Student: The target is S-adenosylmethionine decarboxylase proenzyme from Betaproteobacteria.

Target sequence: MKREVLPNRVPDSVPGPVSSAAAADNTLEHRPTGTHVLADLGGIAAEKLCSCEWLDTLLRSAAQAANARVLHSHFHGFGDGQGVTGVVLLAESHISIHTWPECGFAAADIFMCGDAQPELALAIVMEALQPASHSVQSIYRSPPGRLP

Starting minibinder: GLTLEEVKEKIKNGEFKDPFLKKHKEKMVKAIEKALKEKGYKNLEELLENSKLDFAILNVILEAKEKGKKKRKTFVFIFGKDGKFRALYSPRDQ

Predicted complex (target, then binder):
Amino acid sequence: MKREVLPNRVPDSVPGPVSSAAAADNTLEHRPTGTHVLADLGGIAAEKLCSCEWLDTLLRSAAQAANARVLHSHFHGFGDGQGVTGVVLLAESHISIHTWPECGFAAADIFMCGDAQPELALAIVMEALQPASHSVQSIYRSPPGRLP
Amino acid sequence: GLTLEEVKEKIKNGEFKDPFLKKHKEKMVKAIEKALKEKGYKNLEELLENSKLDFAILNVILEAKEKGKKKRKTFVFIFGKDGKFRALYSPRDQ
């Protein structure tokens, strides 16, 4: 996934997956496959990490931008000024987040299948949270064993 | 920061680097206008007023034929609440 800002500097891309498993051949159309993006986001202003309603809106918006279908969500706050844990259920997928306002830290977990693009979801989360630092890993998910 | 009209002008001048966008600049400008209309907004300002985030997200689907086959790519424009362009996200080529 590429990010462009003008004027004309090629922006640093959001880190894409190192494809450690070759993308499955689409002739295996009935196998469930997906990409799991794990993002550690640091240096986030504490006020962005405390609101269940706002984080729920953010993750739903990120899922929609990534072409994923939202089914339901649940967010739990641990008190005023405290962290939030939440999940957005998607058709055969999910996004979760855990926040630590006291550390300026959010751990995001974005699993998407089919044509959904978890890197776009991460990009939206990062635009909103404005982290000063990040560490991102991507993992291909498929049934175990040799593909025919 | 750039207004939406300035972004359209930059698109017409080929200033975004995505190859599919560069090849189909005029279609991209039309696709932006279509995306706003399909959301029921008269303009970007209305989209911004209705955003619950501190920025607005505009998904733009660009379709064009290449080598006789229909190609479709979704681009995501980010605008701040001040109406200024922040970023364009595009998927990597398949």
């Amino acid at each position: 996934m590429k990010r462009e800002v003008l004027p004309n500097r090629v922006p640093d891309s959001v880190p894409g997956p190192v494809s450690s498993a070759a993308a499955a051949d689409n002739t295996l159309e009935h196998r469930p496959t997906g990409t799991h993006v794990l993002a550690d986001l640091g240096g986030i202003a504490a006020e962005k990490l405390c609101s269940c309603e706002w984080l729920d809106t953010l993750l739903r918006s990120a899922a929609q931008a990534a072409n994923a279908r939202v089914l339901h969500s649940h967010f739990h706050g641990f008190g005023d000024g405290q962290g939030v844990t939440g999940v957005v259920l998607l058709a055969e997928s999910h996004i979760s987040i855990h926040t630590w306002p006291e550390c300026g830290f959010a751990a995001a977990d974005i699993f998407m299948c089919g044509d959904a693009q978890p890197e776009l979801a991460l990009a939206i989360v990062m635009e909103a949270l404005q982290p000063a630092s990040h560490s991102v890993q991507s993992i291909y998910r498929s049934p175990p064993g040799r593909l025919p | 920061g750039l207004t939406l009209e300035e972004v359209k002008e930059k698109i017409k001048n080929g200033e975004f680097k995505d190859p599919f966008l560069k090849k189909h600049k005029e279609k991209m400008v039309k696709a932006i206008e279509k995306a706003l209309k399909e959301k029921g907004y008269k303009n970007l300002e209305e989209l911004l007023e209705n955003s619950k985030l501190d920025f607005a997200i505009l998904n733009v689907i660009l379709e064009a034929k290449e080598k006789g086959k229909k190609k479709r790519k979704t681009f995501v424009f980010i605008f701040g609440k001040d109406g200024k362009f922040r970023a364009l996200y595009s998927p990597r080529d398949q």

Tutor: All structures here are models, so every effect on binding is a prediction, not a measurement.

Student: What do the binder swaps F55L and F85W do together?

Tutor: Computed binding goes down. Loop residue F55 packs against target I124, E127 and A128, and the smaller leucine loses I124. Tryptophan at 85 makes no steady contact, and the binder shifts. Lost hydrophobic cover may matter, but neither swap is isolated.

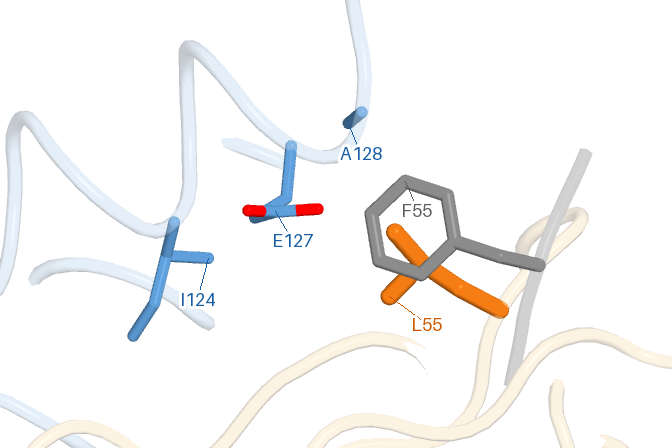
Binder F55L by target I124, E127 and A128, with the old side chain gray, the new one orange and target residues blue. Throughout, dashed lines are the polar contacts of just the one model drawn; the text counts only contacts that most of the models share.

Student: What about N59Y, on the first strand?

Tutor: It is predicted to be neutral. Asparagine only grazes target Q64 and A65, while tyrosine packs on both and hydrogen-bonds to the S61 backbone. Binder F55 and Y89 lose some packing, perhaps cancelling the gain.

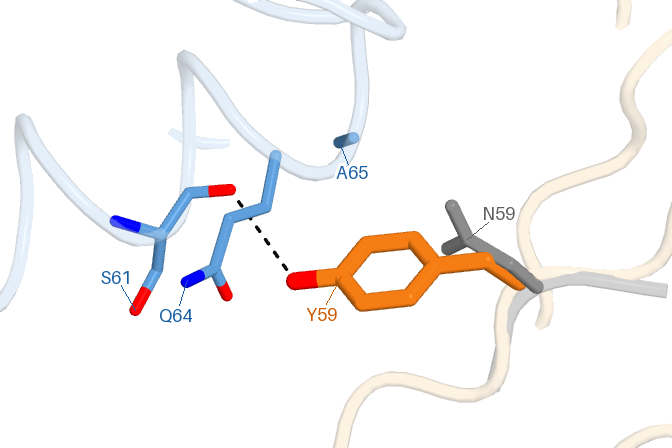
Binder N59Y by target S61, Q64 and A65.

Student: And A87L with R92K?

Tutor: Predicted binding is about the same. Position 87, on the third strand, loses its packing on target R3, and loop position 92 goes from glancing contacts to none that last. The binder shifts, trading some contacts for others.

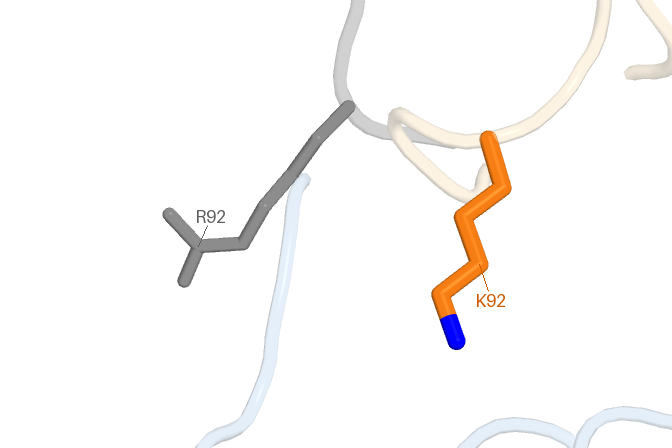
Binder R92K, with the old binder laid onto the new pose and no target residue near enough to draw.

Student: How does R86L fare?

Tutor: Predicted binding is weaker. On the third strand, R86 forms a salt bridge with target E127 and hydrogen-bonds to its backbone. Leucine's side chain can do neither, which probably explains the drop.

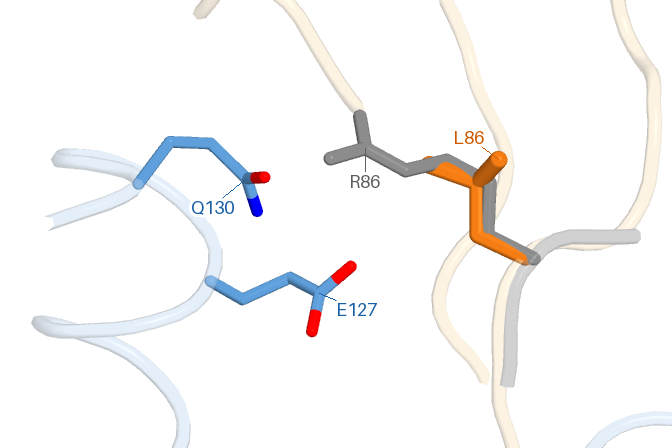
Binder R86L by target E127 and Q130.

Student: Suppose we combine L53G and L88R.

Tutor: Computed binding goes down sharply, and the binder has no reliable placement. In the starting design, loop residue L53 packs on target T57 and L58, while L88 pairs its backbone with target E4. Glycine removes the side chain that does that packing, though either swap could be responsible.

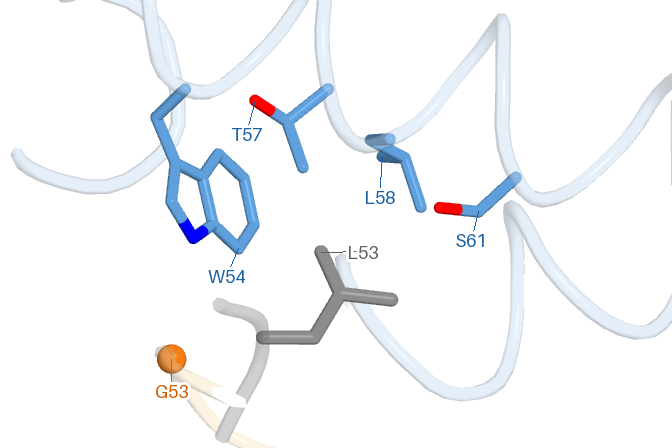
Binder L53G, laid onto the earlier pose, by target W54, T57, L58 and S61.

Student: And L53Y alone?

Tutor: It is predicted to be strongly deleterious, again leaving the pose uncertain. With the glycine variant, this suggests that the helical patch at target T57 and L58 suits a medium-sized aliphatic side chain.

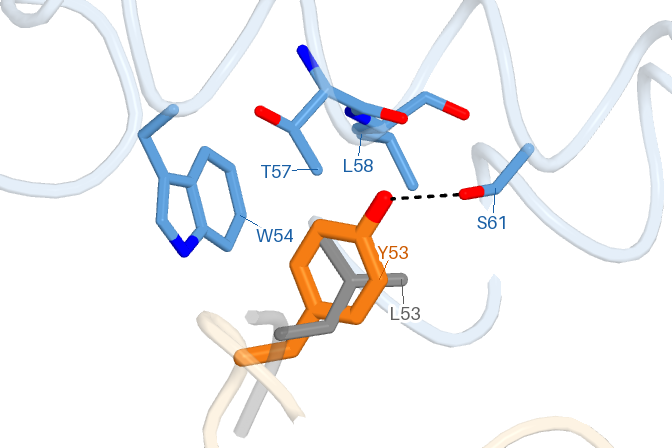
Binder L53Y by target W54, T57, L58 and S61.

Student: What happens with A87V?

Tutor: The swap is predicted to be harmless. Like leucine, valine loses the contact with target R3, and the binder shifts. Binder I57 picks up target S61 and binder S90 bonds to target Q117, possibly compensating. The starting design remains the current lead.

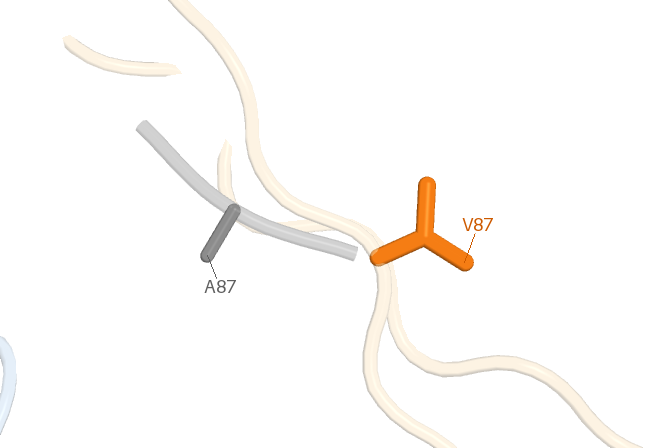
Binder A87V, with the old binder laid onto the new pose and no target residue near enough to draw.

Student: What does F16N do?

Tutor: Computed binding goes up, making this variant the current lead. Loop residue F16 packs on target E4 and L6, whereas asparagine hydrogen-bonds to the L6 backbone and to N8. The pose also shifts, bringing binder T74 against target L120 and binder P91 against target E119. The gain may owe as much to that repositioning as to the new bonds.

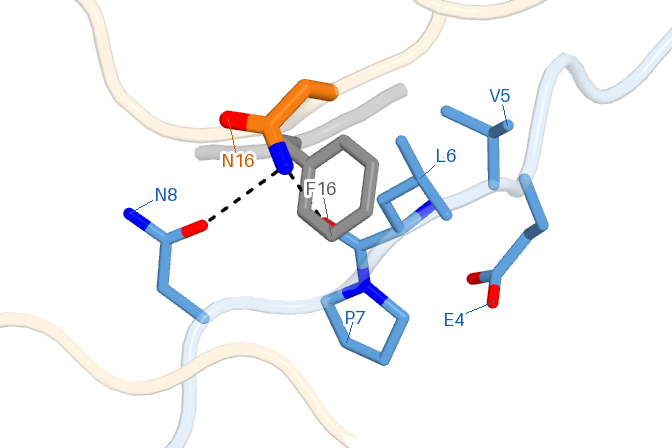
Binder F16N by target E4, V5, L6, P7 and N8.

Student: From there, what about L88F with P91V?

Tutor: Predicted binding is much weaker. On the third strand, position 88 keeps its backbone pairing, now with target R9, and phenylalanine adds packing on target L6, P7 and N8. However, valine at 91 loses target E119, and binder T74 leaves target L120. The added packing is apparently not enough.

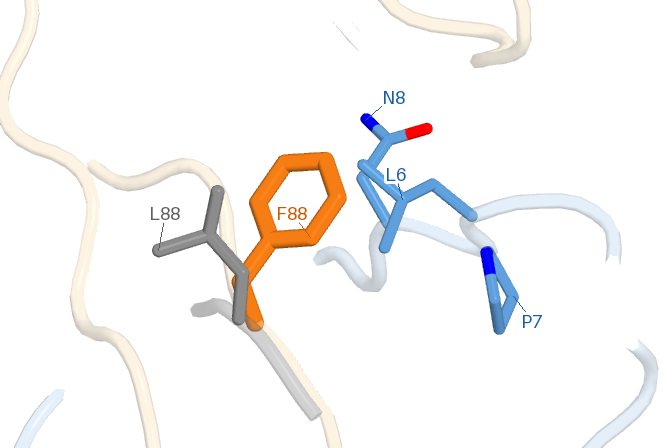
Binder L88F by target L6, P7 and N8.

Student: And V76F with A87N?

Tutor: The pair is predicted to be very harmful, although N87 gains hydrogen bonds to target R9 and E127. On the second strand, V76 touches target A65 and L120, but phenylalanine keeps only L120. Binder N59 and T74 lose contacts too, so the ring may be too bulky, though it is not tested alone.

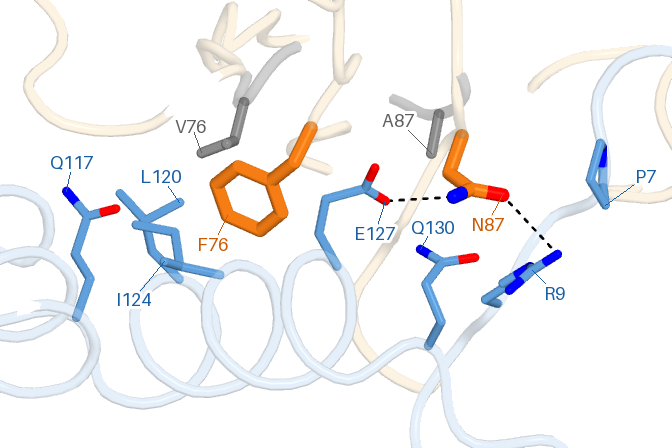
Binder V76F and A87N by target P7, R9, Q117, L120, I124, E127 and Q130.

Student: How about N59R?

Tutor: Predicted binding is stronger, and this becomes the current lead. Arginine keeps asparagine's hydrogen bond to the target Q64 backbone and its packing on A65, then adds a hydrogen bond to N67. Its longer reach and multiple donors plausibly let it span both sites.

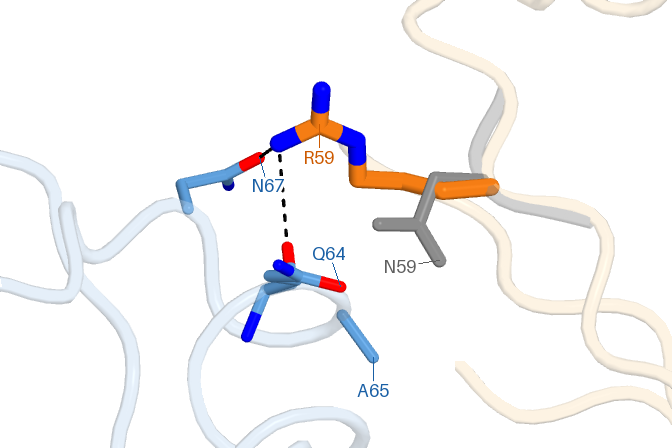
Binder N59R by target Q64, A65 and N67.

Student: What comes of K10R with R59E?

Tutor: Computed binding goes down a long way. Glutamate keeps the packing on target A65 but loses the bonds to Q64 and N67, as expected of a side chain that cannot donate to a backbone carbonyl. Binder T74 also loses its contacts. In the first helix, R10 keeps target L6 but loses E4, so it may share the cost.

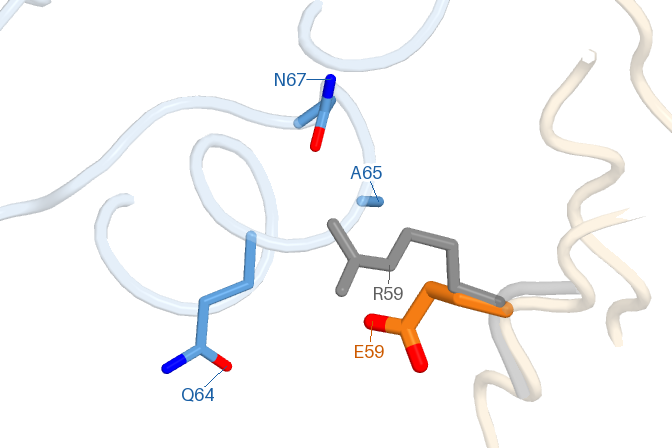
Binder R59E by target Q64, A65 and N67.

Student: And L88E with Y89H?

Tutor: Together they are predicted to be deleterious. Y89 packs on target R9 and A123 and hydrogen-bonds to E127, while the shorter histidine only brushes L120. Position 88 trades its backbone pairing with target R9 for packing on A123, and the binder shifts. Both swaps seem to disturb the third strand's hold.

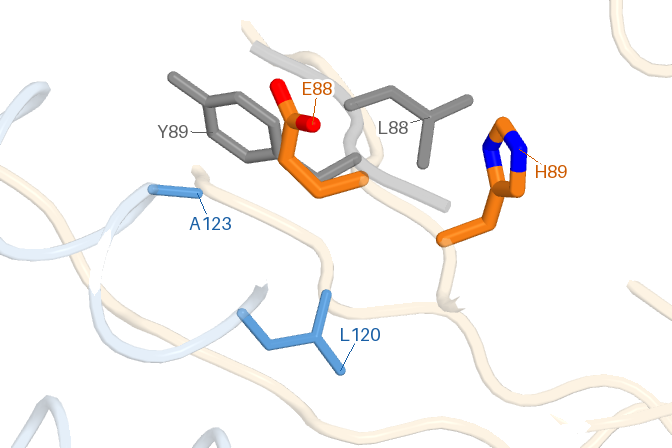
Binder Y89H and L88E by target L120 and A123, with the old binder laid onto the new pose.

Student: What about I11F with R86A?

Tutor: Predicted binding is far weaker. Helix position 11 loses its packing on target L6, alanine at 86 loses the salt bridge to target E127, and the pose moves. This agrees with R86L, although I11F may contribute.

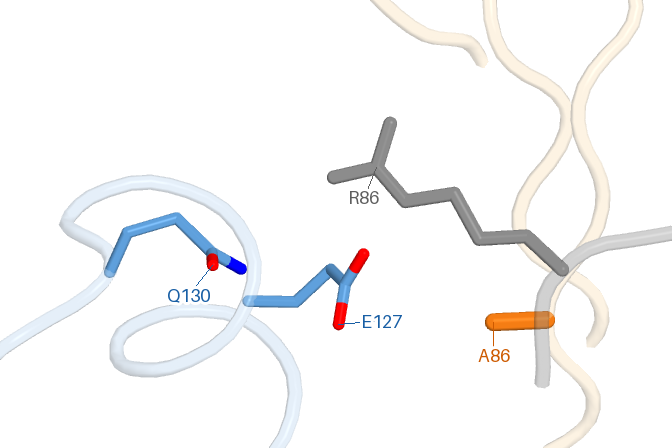
Binder R86A by target E127 and Q130.

Student: How does F75Q fare?

Tutor: It is predicted to be harmful. F75, on the second strand, only skims target N8, and glutamine makes no steady contact. Binder N16 loses its bond to the target L6 backbone. Direct contacts explain little here; the ring might support the binder's own fold.

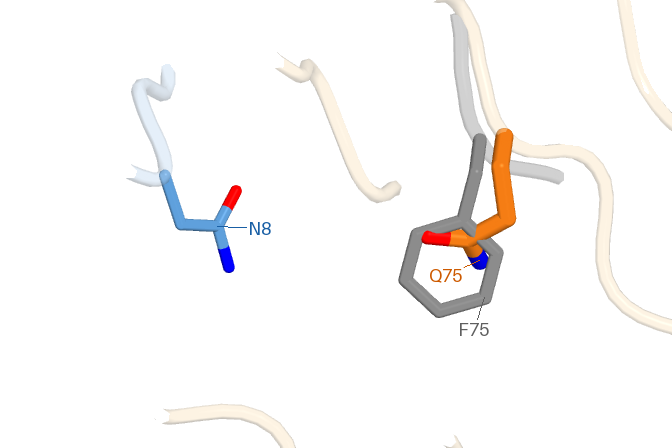
Binder F75Q by target N8.

Student: And R59S with A87Y?

Tutor: Computed binding goes down steeply. Serine still touches target A65 but loses the bonds to Q64 and N67, probably because it is too short. Tyrosine at 87 loses alanine's packing on target R9, so the cost cannot be assigned to one swap.

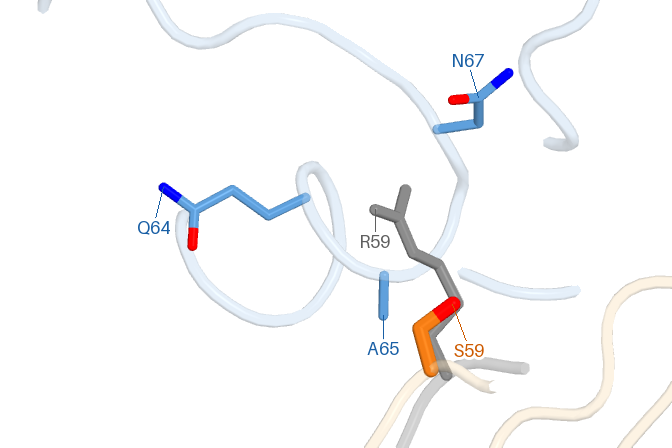
Binder R59S by target Q64, A65 and N67.

Student: What do N16F and P91G do?

Tutor: The pair is predicted to be beneficial and becomes the current lead. The restored F16 gives up asparagine's hydrogen bonds and packs on target L6. Glycine loses most of proline's packing on target Q117, E119 and L120, but neighboring binder R92 gains a backbone hydrogen bond to Q117 and a salt bridge with E119. A more flexible backbone may allow this, though glycine's effect is not isolated.

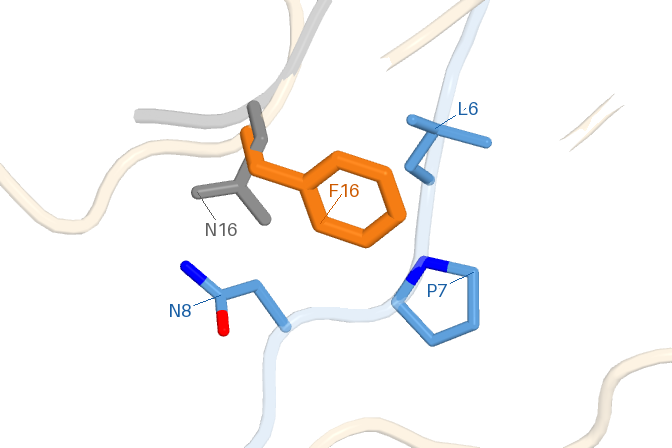
Binder N16F by target L6, P7 and N8.

Student: Which design comes out best overall?

Tutor: That last variant, with much stronger predicted binding than the start and a confidently modeled interface. Because position 16 reverts, only N59R and P91G remain.

Final sequence: GLTLEEVKEKIKNGEFKDPFLKKHKEKMVKAIEKALKEKGYKNLEELLENSKLDFAILRVILEAKEKGKKKRKTFVFIFGKDGKFRALYSGRDQ

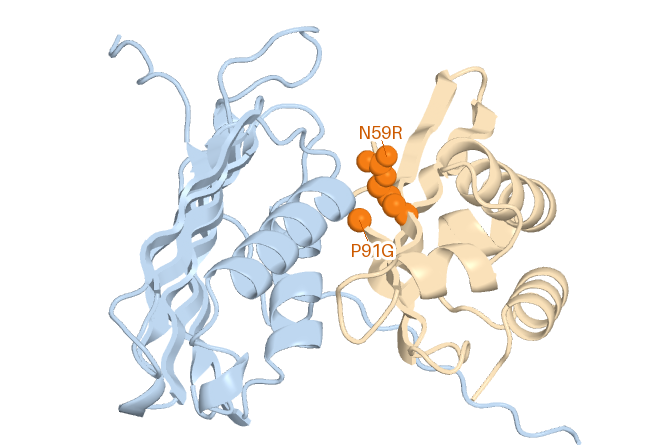
The final complex, with the target pale blue, the binder pale orange and side chains that differ from the start as orange spheres.

Student: So what does this target want from a binder?

Tutor: The predictions favor hydrophobic packing on its helices, flanked by polar bonds. Binder L53 covers target T57 and L58, binder F55 and I57 cover target I124, and a compact V76 sits against target A65 and L120.

For the polar bonds, they favor a long donor at binder position 59 for target Q64 and N67, plus arginine at 86 and tyrosine at 89 for target E127. In the best model, glycine at 91 accompanies a salt bridge from binder R92 to target E119. Position 16 can meet target L6 with either phenylalanine or asparagine, depending on context.

They disfavor tyrosine at 53, removing the charge at 86, and glutamine at 75. On the less certain evidence of paired swaps, they also disfavor glycine at 53, a smaller residue at 55 or 89, glutamate or serine at 59, a bulky ring at 76, and replacing L88.